# Refining an antibody Fv against a Sphingomonas helix-turn-helix protein

An aspartate in a loop, set between prolines in the stretch leading to a late helix, marked this site on a helix-turn-helix domain-containing protein from Sphingomonas. All structures and outcomes here were computed, and none was checked by experiment.

Target sequence: MPDPITPEEFDALYIARVKALRQLRGMTAGQMSTLLGVPAERYRKYESRTPMPHALMEQFALITGVSVEFLLTGRRVAGKGPYPDVPGPHMIEQWRADRLANGGKSARKHD

Starting Fv: VH: EVQLVESGGGLVKPGGSLKLSCAASGFTFSNYSMSWVRQSPEKRLEWVATISQGGGFTYYPDSVKGRFTISRDNAKNTLYLQMSSLRSDDTAIYYCTRTAIIDTPFDYWGQGTILTVSS VL: DIVVTQSPKFMSTSAGDRVSITCKARQDVGDDLNWYQQKPGQSPKLLIYRASNRYTGVPDRFTGSGSGTDFTLTISSVQSEDVADYFCQQDDNFPYTFGAGTKLELK

Folding the sequences together gives this model.
Amino acid sequence: MPDPITPEEFDALYIARVKALRQLRGMTAGQMSTLLGVPAERYRKYESRTPMPHALMEQFALITGVSVEFLLTGRRVAGKGPYPDVPGPHMIEQWRADRLANGGKSARKHD
Amino acid sequence: EVQLVESGGGLVKPGGSLKLSCAASGFTFSNYSMSWVRQSPEKRLEWVATISQGGGFTYYPDSVKGRFTISRDNAKNTLYLQMSSLRSDDTAIYYCTRTAIIDTPFDYWGQGTILTVSS
Amino acid sequence: DIVVTQSPKFMSTSAGDRVSITCKARQDVGDDLNWYQQKPGQSPKLLIYRASNRYTGVPDRFTGSGSGTDFTLTISSVQSEDVADYFCQQDDNFPYTFGAGTKLELK
């Protein structure tokens, strides 16, 4: 059985999923930040290094056409699709393997 | 070891068609978005197409939209680019590229296959 | 389209020099700016992603910096194996776009 997703891994997938969902809608970061009512500079951190806070999740999910549960977890439940092709827990084993193959020397910068 | 091997390039007359293939190995192909990027004789790089992991979403710049179709067969670990209505300015080396799972850069590139469009 | 403009187009330098290549995006791309190295006769290779993160195996003499519209790739001490074309590329939004490239040569 694969190891559980760590909190750091959960956040990395969530952050990547937020960016992917915006891009799939063909929206700029500025357009999304305007609809969410936050400064564009703050919104861009939600796509790169800071988990988007729960208070914005309902509006973001409405804009991007997914459930809050899918936004938060990225879980694909059998029989409940279709799901957009965005980062999620189904990718975790390949992501871990890629990090090990890289030897750990090229650490991802976390801000 | 990640490998991407392109094939199917050649010489085509203007207005012609050609289908490129890219054989992928060394990673779980179905977990990655895949792209084609071309390099002109002047060394200019241009993104040509991206396809999502499951093939449900495709993206193109205006320069090729309507003429090129990206597709994938995850059972065969193969990426395709069907090109039609070819023009002389489509002459380039065509690279198969993998999008990193997180942060989305083109993290692996094949060696490329050459398309020449000439009368 | 988000045009990214690279300068200089051509750079001739001596081994051991510090060099900088700049990339300017026409609009704010956050930190969604990548750098690629293409050595003669080879395919491009990822060098820097998300403005400042070195890809695996990239020597620490390569440093990416910047955000928003202005980005810089710095090589702190150029080596002979760094002779290459360098390209920036934004992936903030479609279409993904590349700079025109910078050719680095040694004197």
């Amino acid at each position: 059985m694969p190891d559980p997703i760590t909190p750091e891994e959960f956040d990395a997938l969530y952050i990547a999923r937020v960016k992917a969902l915006r891009q799939l809608r063909g929206m700029t970061a500025g357009q999304m930040s305007t609809l969410l009512g936050v400064p564009a500079e703050r919104y861009r951190k939600y796509e790169s290094r800071t988990p988007m806070p729960h208070a914005l999740m309902e509006q973001f999910a409405l804009i991007t056409g997914v459930s809050v549960e899918f936004l938060l977890t990225g879980r694909r439940v059998a029989g409940k699709g279709p799901y957009p092709d965005v980062p999620g827990p189904h990718m975790i084993e390949q992501w871990r393997a890629d990090r090990l193959a890289n030897g750990g020397k090229s650490a991802r910068k976390h801000d | 070891e990640v490998q991407l091997v392109e094939s199917g390039g050649g010489l085509v007359k203007p207005g012609g068609s050609l289908k490129l293939s890219c054989a992928a190995s060394g990673f779980t192909f179905s977990n990655y978005s895949m792209s084609w990027v071309r390099q002109s004789p002047e060394k200019r790089l241009e993104w040509v197409a991206t396809i999502s992991q499951g093939g449900g979403f495709t993206y193109y710049p205006d320069s090729v939209k309507g003429r090129f179709t990206i597709s994938r067969d995850n059972a065969k670990n193969t990426l395709y680019l069907q090109m039609s209505s070819l023009r002389s300015d489509d002459t380039a080396i065509y690279y198969c590229t993998r999008t990193a799972i997180i942060d989305t850069p083109f993290d692996y590139w094949g060696q490329g296959t050459i398309l020449t469009v000439s009368s | 389209d988000i045009v990214v403009t690279q300068s200089p187009k051509f750079m001739s330098t001596s081994a051991g020099d510090r060099v900088s290549i700049t990339c300017k995006a026409r609009q704010d791309v956050g930190d969604d700016l990548n750098w690629y190295q293409q050595k003669p006769g080879q395919s491009p290779k990822l060098l820097i992603y998300r403005a400042s993160n070195r890809y695996t195996g990239v020597p620490d003499r390569f440093t990416g910096s910047g955000s928003g519209t202005d980005f810089t790739l710095t090589i702190s001490s150029v080596q002979s194996e760094d002779v290459a074309d360098y390209f920036c590329q934004q992936d903030d939004n479609f279409p993904y776009t590349f700079g025109a490239g910078t050719k680095l040569e040694l004197k």

The prefixes H: and L: denote the binder's heavy and light chains, numbered sequentially rather than by an antibody scheme; unprefixed residues belong to the target. The aspartate, D85, initially met CDR-H2, while CDR-H3 lay against A16, M91, Q94 and W95, and light-chain aspartates faced K19, R22 and R44. Each variant was built on the current lead and compared with it.

## H:Q53Y/H:T104D

When introduced into the starting binder, H:Q53Y/H:T104D greatly improved predicted binding. In CDR-H2, the glutamine had rested against D85 and M91. Tyrosine, a broad ring with a polar tip, also covered V86 and H90 and hydrogen-bonded to R76, H90 and the V86 backbone. In CDR-H3, aspartate replaced a threonine with no steady contact and formed a salt bridge to K19. Either change could have driven the gain, and both entered the lead.

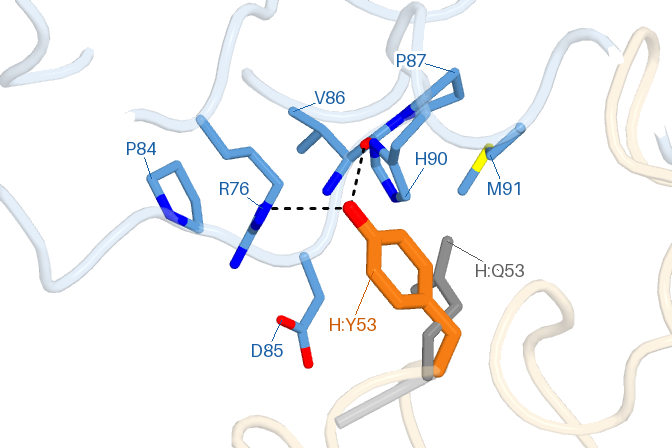
H:Q53Y near R76, D85, V86, H90 and M91, with the old side chain gray, the new one orange and target residues blue. In every panel, a dashed line is a polar contact in that particular model; a bond that most other predictions lack is treated as absent in the text.

## H:Y59L/L:D31N/L:R50T

The H:Y59L/L:D31N/L:R50T variant was expected to bind far less tightly than the current lead. H:Y59 had grazed L24, L:D31 had paired with R49, and L:R50 had leaned on S48. Neutralizing the aspartate may have cost a useful charge pair, but the variant could not be placed reliably on the target, leaving the cause open.

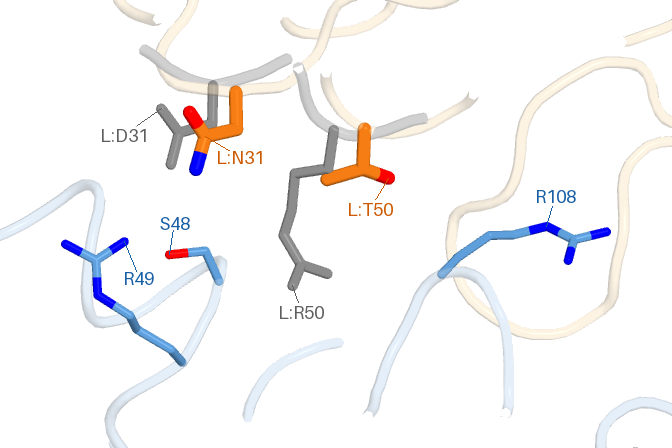
L:D31N and L:R50T near S48 and R49.

## H:R98K/L:N93R

Relative to the current lead, H:R98K/L:N93R seemed to disfavor the modelled complex. H:R98 in CDR-H3 had formed a salt bridge with the target's D98, which the shorter lysine did not keep. In CDR-L3, arginine replaced a lightly engaged asparagine and contacted T28, but brought positive charge close to R44. Lost attraction and new repulsion were both plausible costs.

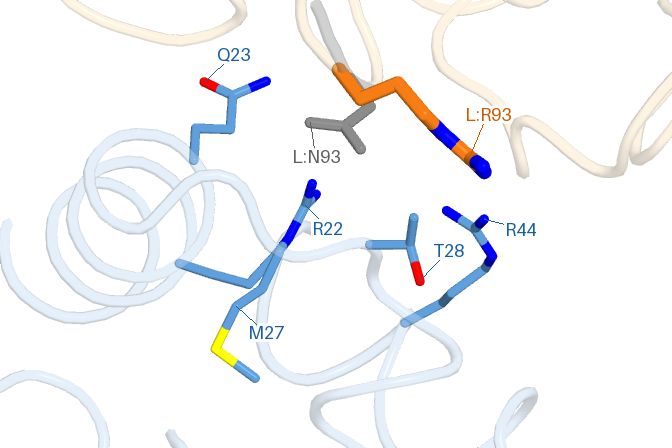
L:N93R near R22, T28 and R44.

## H:D104S/L:Y96P

The H:D104S/L:Y96P variant lost much predicted affinity and gave no dependable model of the complex. Serine lacked the charge with which H:D104 had held K19. L:Y96 had only brushed Q23, but proline restricts the backbone and might have reshaped CDR-L3.

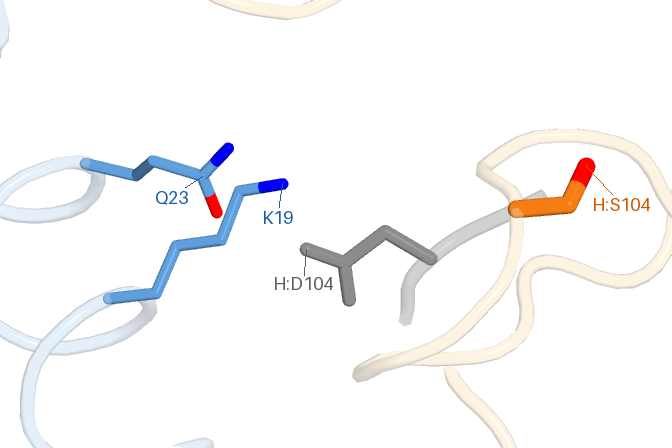
H:D104S near K19 and Q23.

## L:G30I/L:Y49I

In this binder, L:G30I/L:Y49I sharply reduced predicted binding. L:G30 in CDR-L1 had just reached R44, and framework residue L:Y49 had no persistent target contact. With the variant's placement uncertain, the contacts offered no explanation, although replacing glycine with a branched side chain can strain a loop.

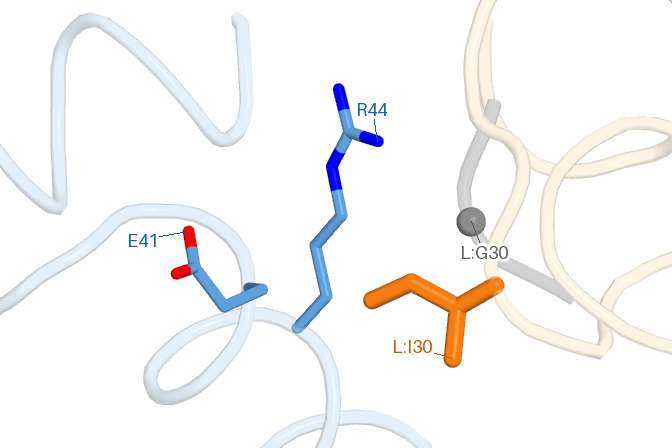
L:G30I near E41 and R44.

## H:Y53E/L:T56H

Introducing H:Y53E/L:T56H severely impaired predicted binding, and no reliable arrangement emerged. Glutamate removed the ring that had spanned D85, V86, H90 and M91, and probably put negative charge beside D85. Histidine might also have disturbed the fit of L:T56, in CDR-L2, against N102.

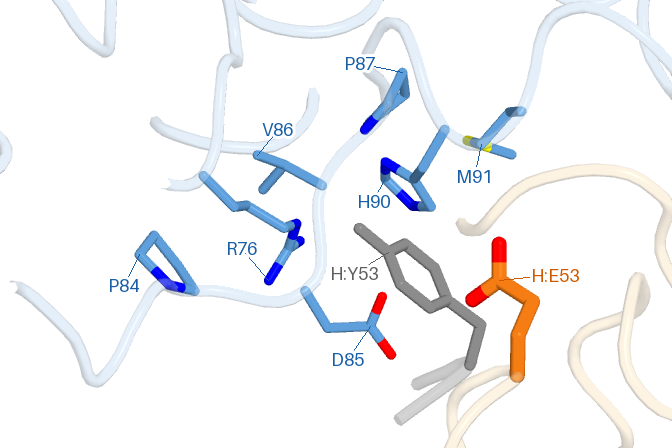
H:Y53E near R76, D85, H90 and M91.

## H:Y53F/L:D92E

The H:Y53F/L:D92E variant was predicted to bind much more weakly than the current lead. Phenylalanine covered the same surface as tyrosine but, lacking the hydroxyl, made none of its hydrogen bonds. In CDR-L3, the longer glutamate kept the salt bridge to R22 and reached the A29 backbone, but lost R44. Two conservative changes thus each gave up polar contacts, and their costs could not be separated.

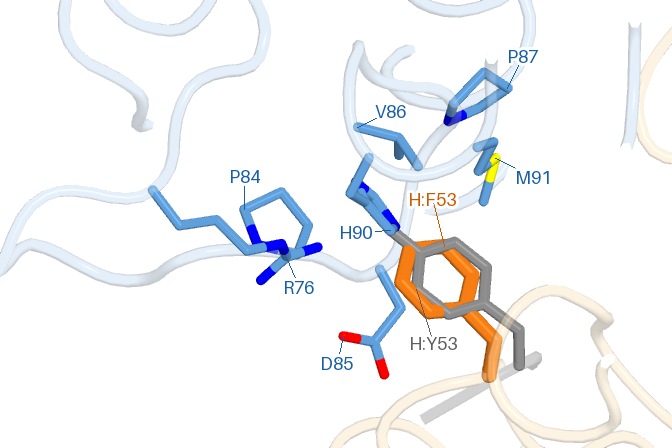
H:Y53F near R76, V86, H90 and M91.

## H:G55F/L:R50H

Against the current lead, H:G55F/L:R50H appeared strongly to disfavor complex formation, with no trustworthy model obtained. The backbone of H:G55 had hydrogen-bonded to D85, a close approach that a bulky ring might have obstructed. Histidine also replaced the arginine lying against S48.

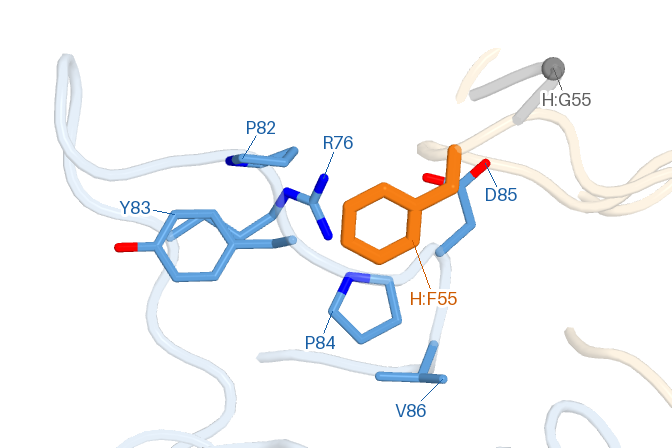
H:G55F near P84 and D85, with the variant laid onto the earlier design's pose.

## H:S33W/L:V29I

The H:S33W/L:V29I variant gained predicted affinity. In CDR-H1, serine had made no steady contact, whereas tryptophan reached L24 and hydrogen-bonded to the D85 backbone. An indole offers both a nonpolar face and a hydrogen-bond donor, which suited these neighbors. L:I29 only skimmed R44, as valine had, so tryptophan was the likelier contributor, though it was not tested alone. Both changes joined the lead.

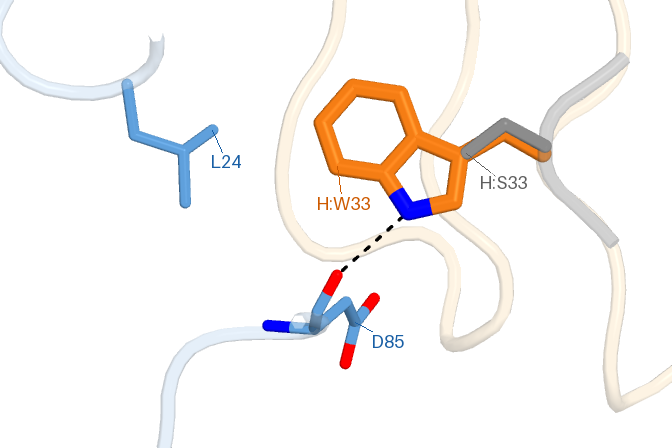
H:S33W near L24 and D85.

## H:S52K/H:I101M/L:Y55Q

In the new lead, H:S52K/H:I101M/L:Y55Q cut predicted binding steeply and left the binding mode unresolved. H:S52 had hydrogen-bonded to D85 at close range, where lysine may have been too long despite its complementary charge. Flexible methionine replaced an isoleucine nestled against M91, Q94 and W95, while L:Y55 had only a faint contact with N102.

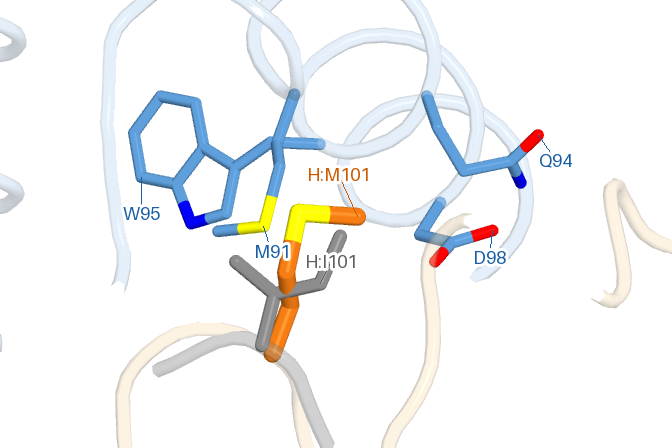
H:I101M near M91, Q94 and W95.

## H:N31E/H:G54S

Once introduced, H:N31E/H:G54S greatly impaired predicted binding. Glutamate in CDR-H1 rested on M91 as asparagine had, and serine kept the glycine's backbone bond to D85 while adding another hydrogen bond. Elsewhere, H:I102 lost L13 and L:T56 lost its bond to the N102 backbone. The local contacts did not explain the decline; the distant losses hinted at a shifted fit.

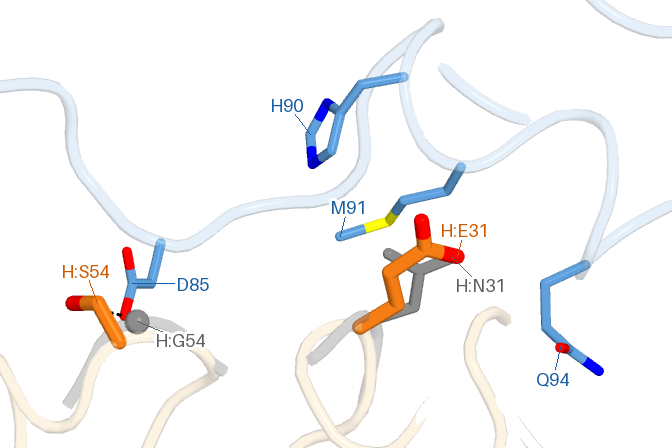
H:N31E and H:G54S near D85 and M91.

## H:Y32F/L:D91E/L:Y96F

The H:Y32F/L:D91E/L:Y96F variant was expected to bind far more loosely than the current lead, and could not be positioned with confidence. Phenylalanine removed the hydroxyl from H:Y32, which had hydrogen-bonded to Q94 and D98. Lengthening L:D91 may have upset its salt bridge with K19 and backbone bonds to K19 and Q23. L:Y96 had been marginal to the interface.

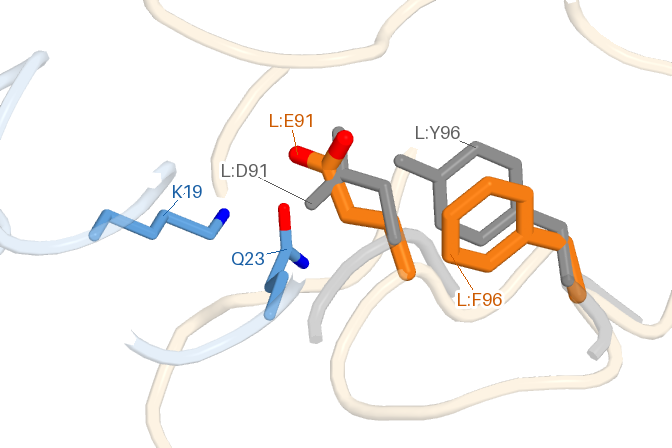
L:D91E and L:Y96F near K19 and Q23, with the variant laid onto the earlier design's pose.

## H:N31E/H:T99K/H:F106L

Relative to the current lead, H:N31E/H:T99K/H:F106L seemed to favor the modelled complex. H:E31 kept the M91 contact, and neither CDR-H3 position engaged the target steadily before or after. The contacts did not account for the gain, though an indirect effect on loop shape was possible. All three changes were carried forward. Since H:N31E appeared here too, H:G54S became the likelier culprit in the earlier pairing.

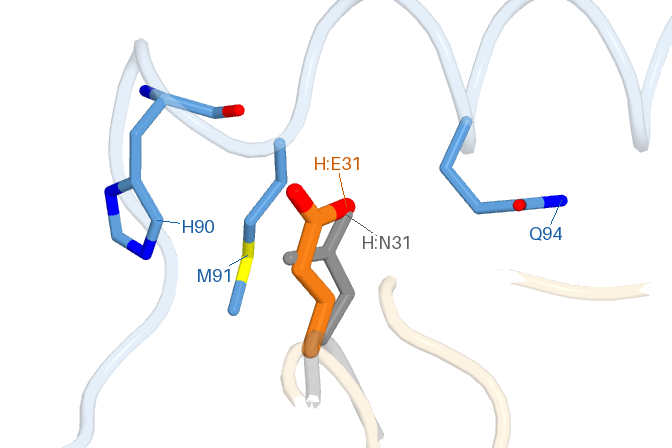
H:N31E near H90, M91 and Q94.

## H:Y32W/H:I101N

The H:Y32W/H:I101N variant suffered a large loss of predicted affinity, with no convincing placement. Tryptophan probably could not reproduce the tyrosine's bonds to Q94 and D98, and polar asparagine seemed a poor substitute for isoleucine against the nonpolar M91 and W95.

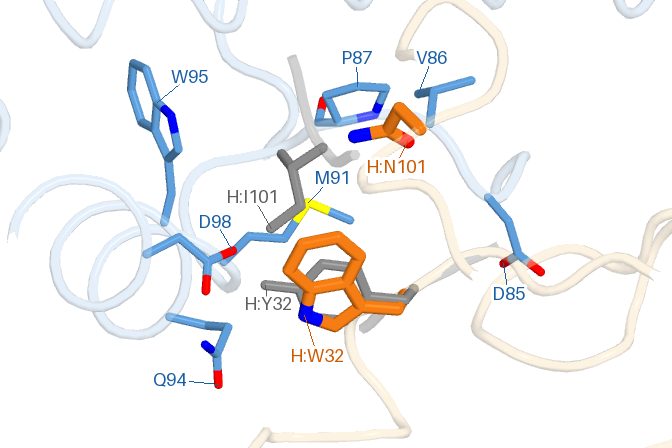
H:I101N and H:Y32W near M91, Q94, W95 and D98, with the variant laid onto the earlier design's pose.

## H:F57Y/L:Y55F

In this binder, H:F57Y/L:Y55F reduced predicted binding. In CDR-H2, tyrosine kept the phenylalanine's contact with L24 and added P84, but its hydroxyl found no target partner. In CDR-L2, phenylalanine stayed against N102 but lost the hydrogen bond that L:Y55 made in this lead, a possible source of the decline.

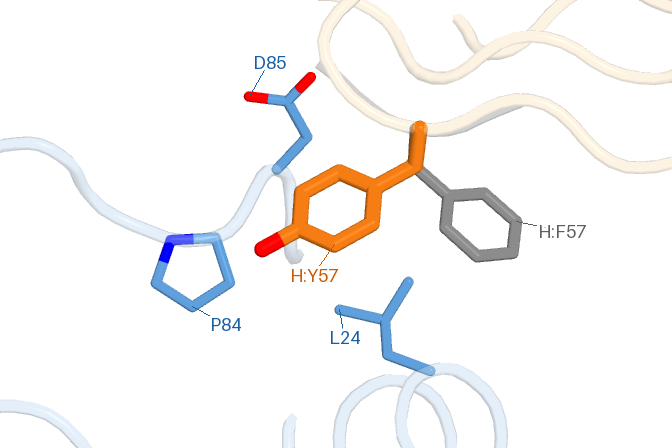
H:F57Y near L24 and P84.

## H:W33F/L:R50Y

Introducing H:W33F/L:R50Y drastically impaired predicted binding and left the complex ill-defined. Phenylalanine lacked the indole donor suited to the D85 backbone and offered less surface to L24. Tyrosine removed the positive charge of L:R50 near R49, but any relief was evidently insufficient.

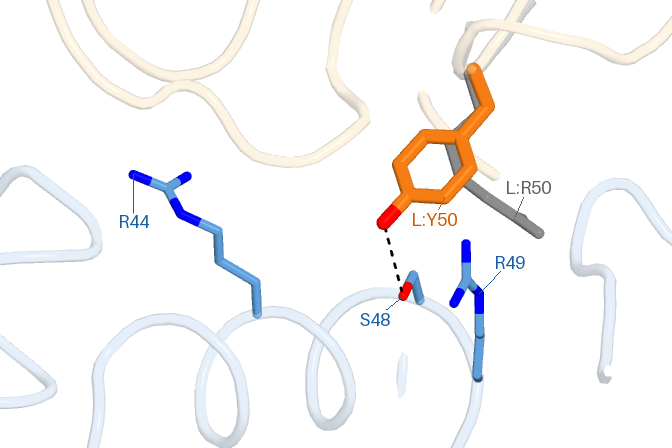
L:R50Y near S48 and R49.

## H:E31N/H:Y53Q/L:I29V

The H:E31N/H:Y53Q/L:I29V variant, which restored three starting residues, was predicted to bind less tightly than the current lead. Contacts at H:31 and L:29 were unchanged, but glutamine, while still touching D85 and M91, gave up R76, V86 and H90. That pointed to a benefit from tyrosine. Yet the drop was milder than with H:Y53F/L:D92E, suggesting that the missing hydroxyl was not the whole story there.

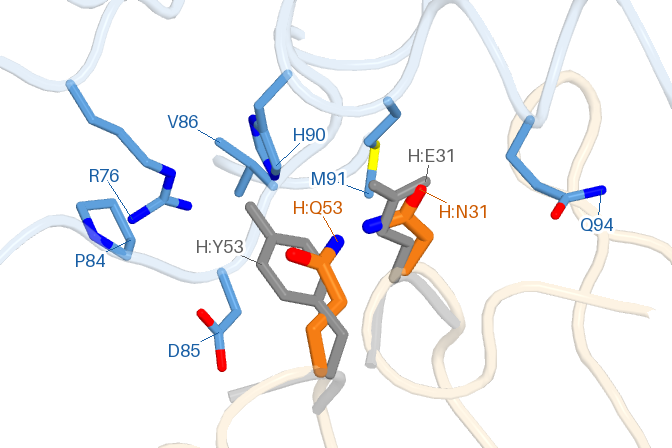
H:Y53Q and H:E31N near R76, D85, H90 and M91.

## The final design and the target's preferences

The best design carried H:N31E/H:S33W/H:Q53Y/H:T99K/H:T104D/H:F106L/L:V29I. Its interface was modelled with confidence, and its predicted binding far exceeded that of the start.

Final Fv: VH: EVQLVESGGGLVKPGGSLKLSCAASGFTFSEYWMSWVRQSPEKRLEWVATISYGGGFTYYPDSVKGRFTISRDNAKNTLYLQMSSLRSDDTAIYYCTRKAIIDDPLDYWGQGTILTVSS VL: DIVVTQSPKFMSTSAGDRVSITCKARQDIGDDLNWYQQKPGQSPKLLIYRASNRYTGVPDRFTGSGSGTDFTLTISSVQSEDVADYFCQQDDNFPYTFGAGTKLELK

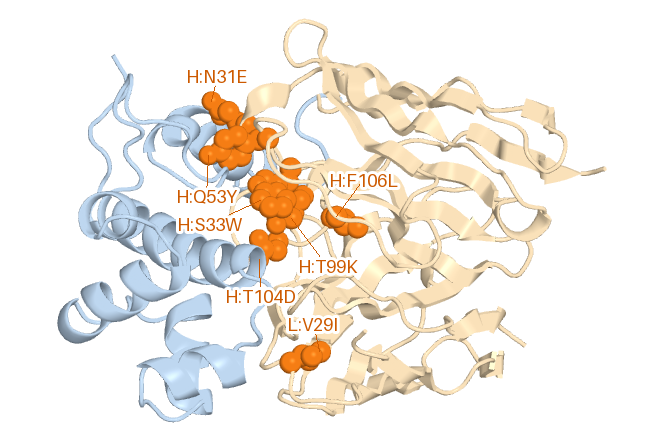
The whole final complex, with the target pale blue, the binder pale orange and side chains that differ from the start as orange spheres.

Because changes were always combined, preferences at single positions remained inferences. Around D85, the predictions favored small residues, H:S52, H:G54 and H:G55, flanked by aromatics able to hydrogen-bond: H:W33 toward L24 and the D85 backbone, and H:Y53 toward R76, V86 and H90. Along the late helix, they favored nonpolar H:I101 and H:I102 against M91 and W95, with H:Y32 bonding to Q94 and D98 and H:R98 pairing with D98. Nearby, L:Y55 and L:T56 supplied hydrogen bonds to N102.

For the basic patch of K19, R22 and R44, the predictions favored aspartates, at H:104, L:28, L:32, L:91 and L:92. They argued against lengthening L:D91 or L:D92, adding positive charge near R44, enlarging the small residues around D85 or the glycine at L:30, and stripping hydrogen-bonding groups from the interface aromatics.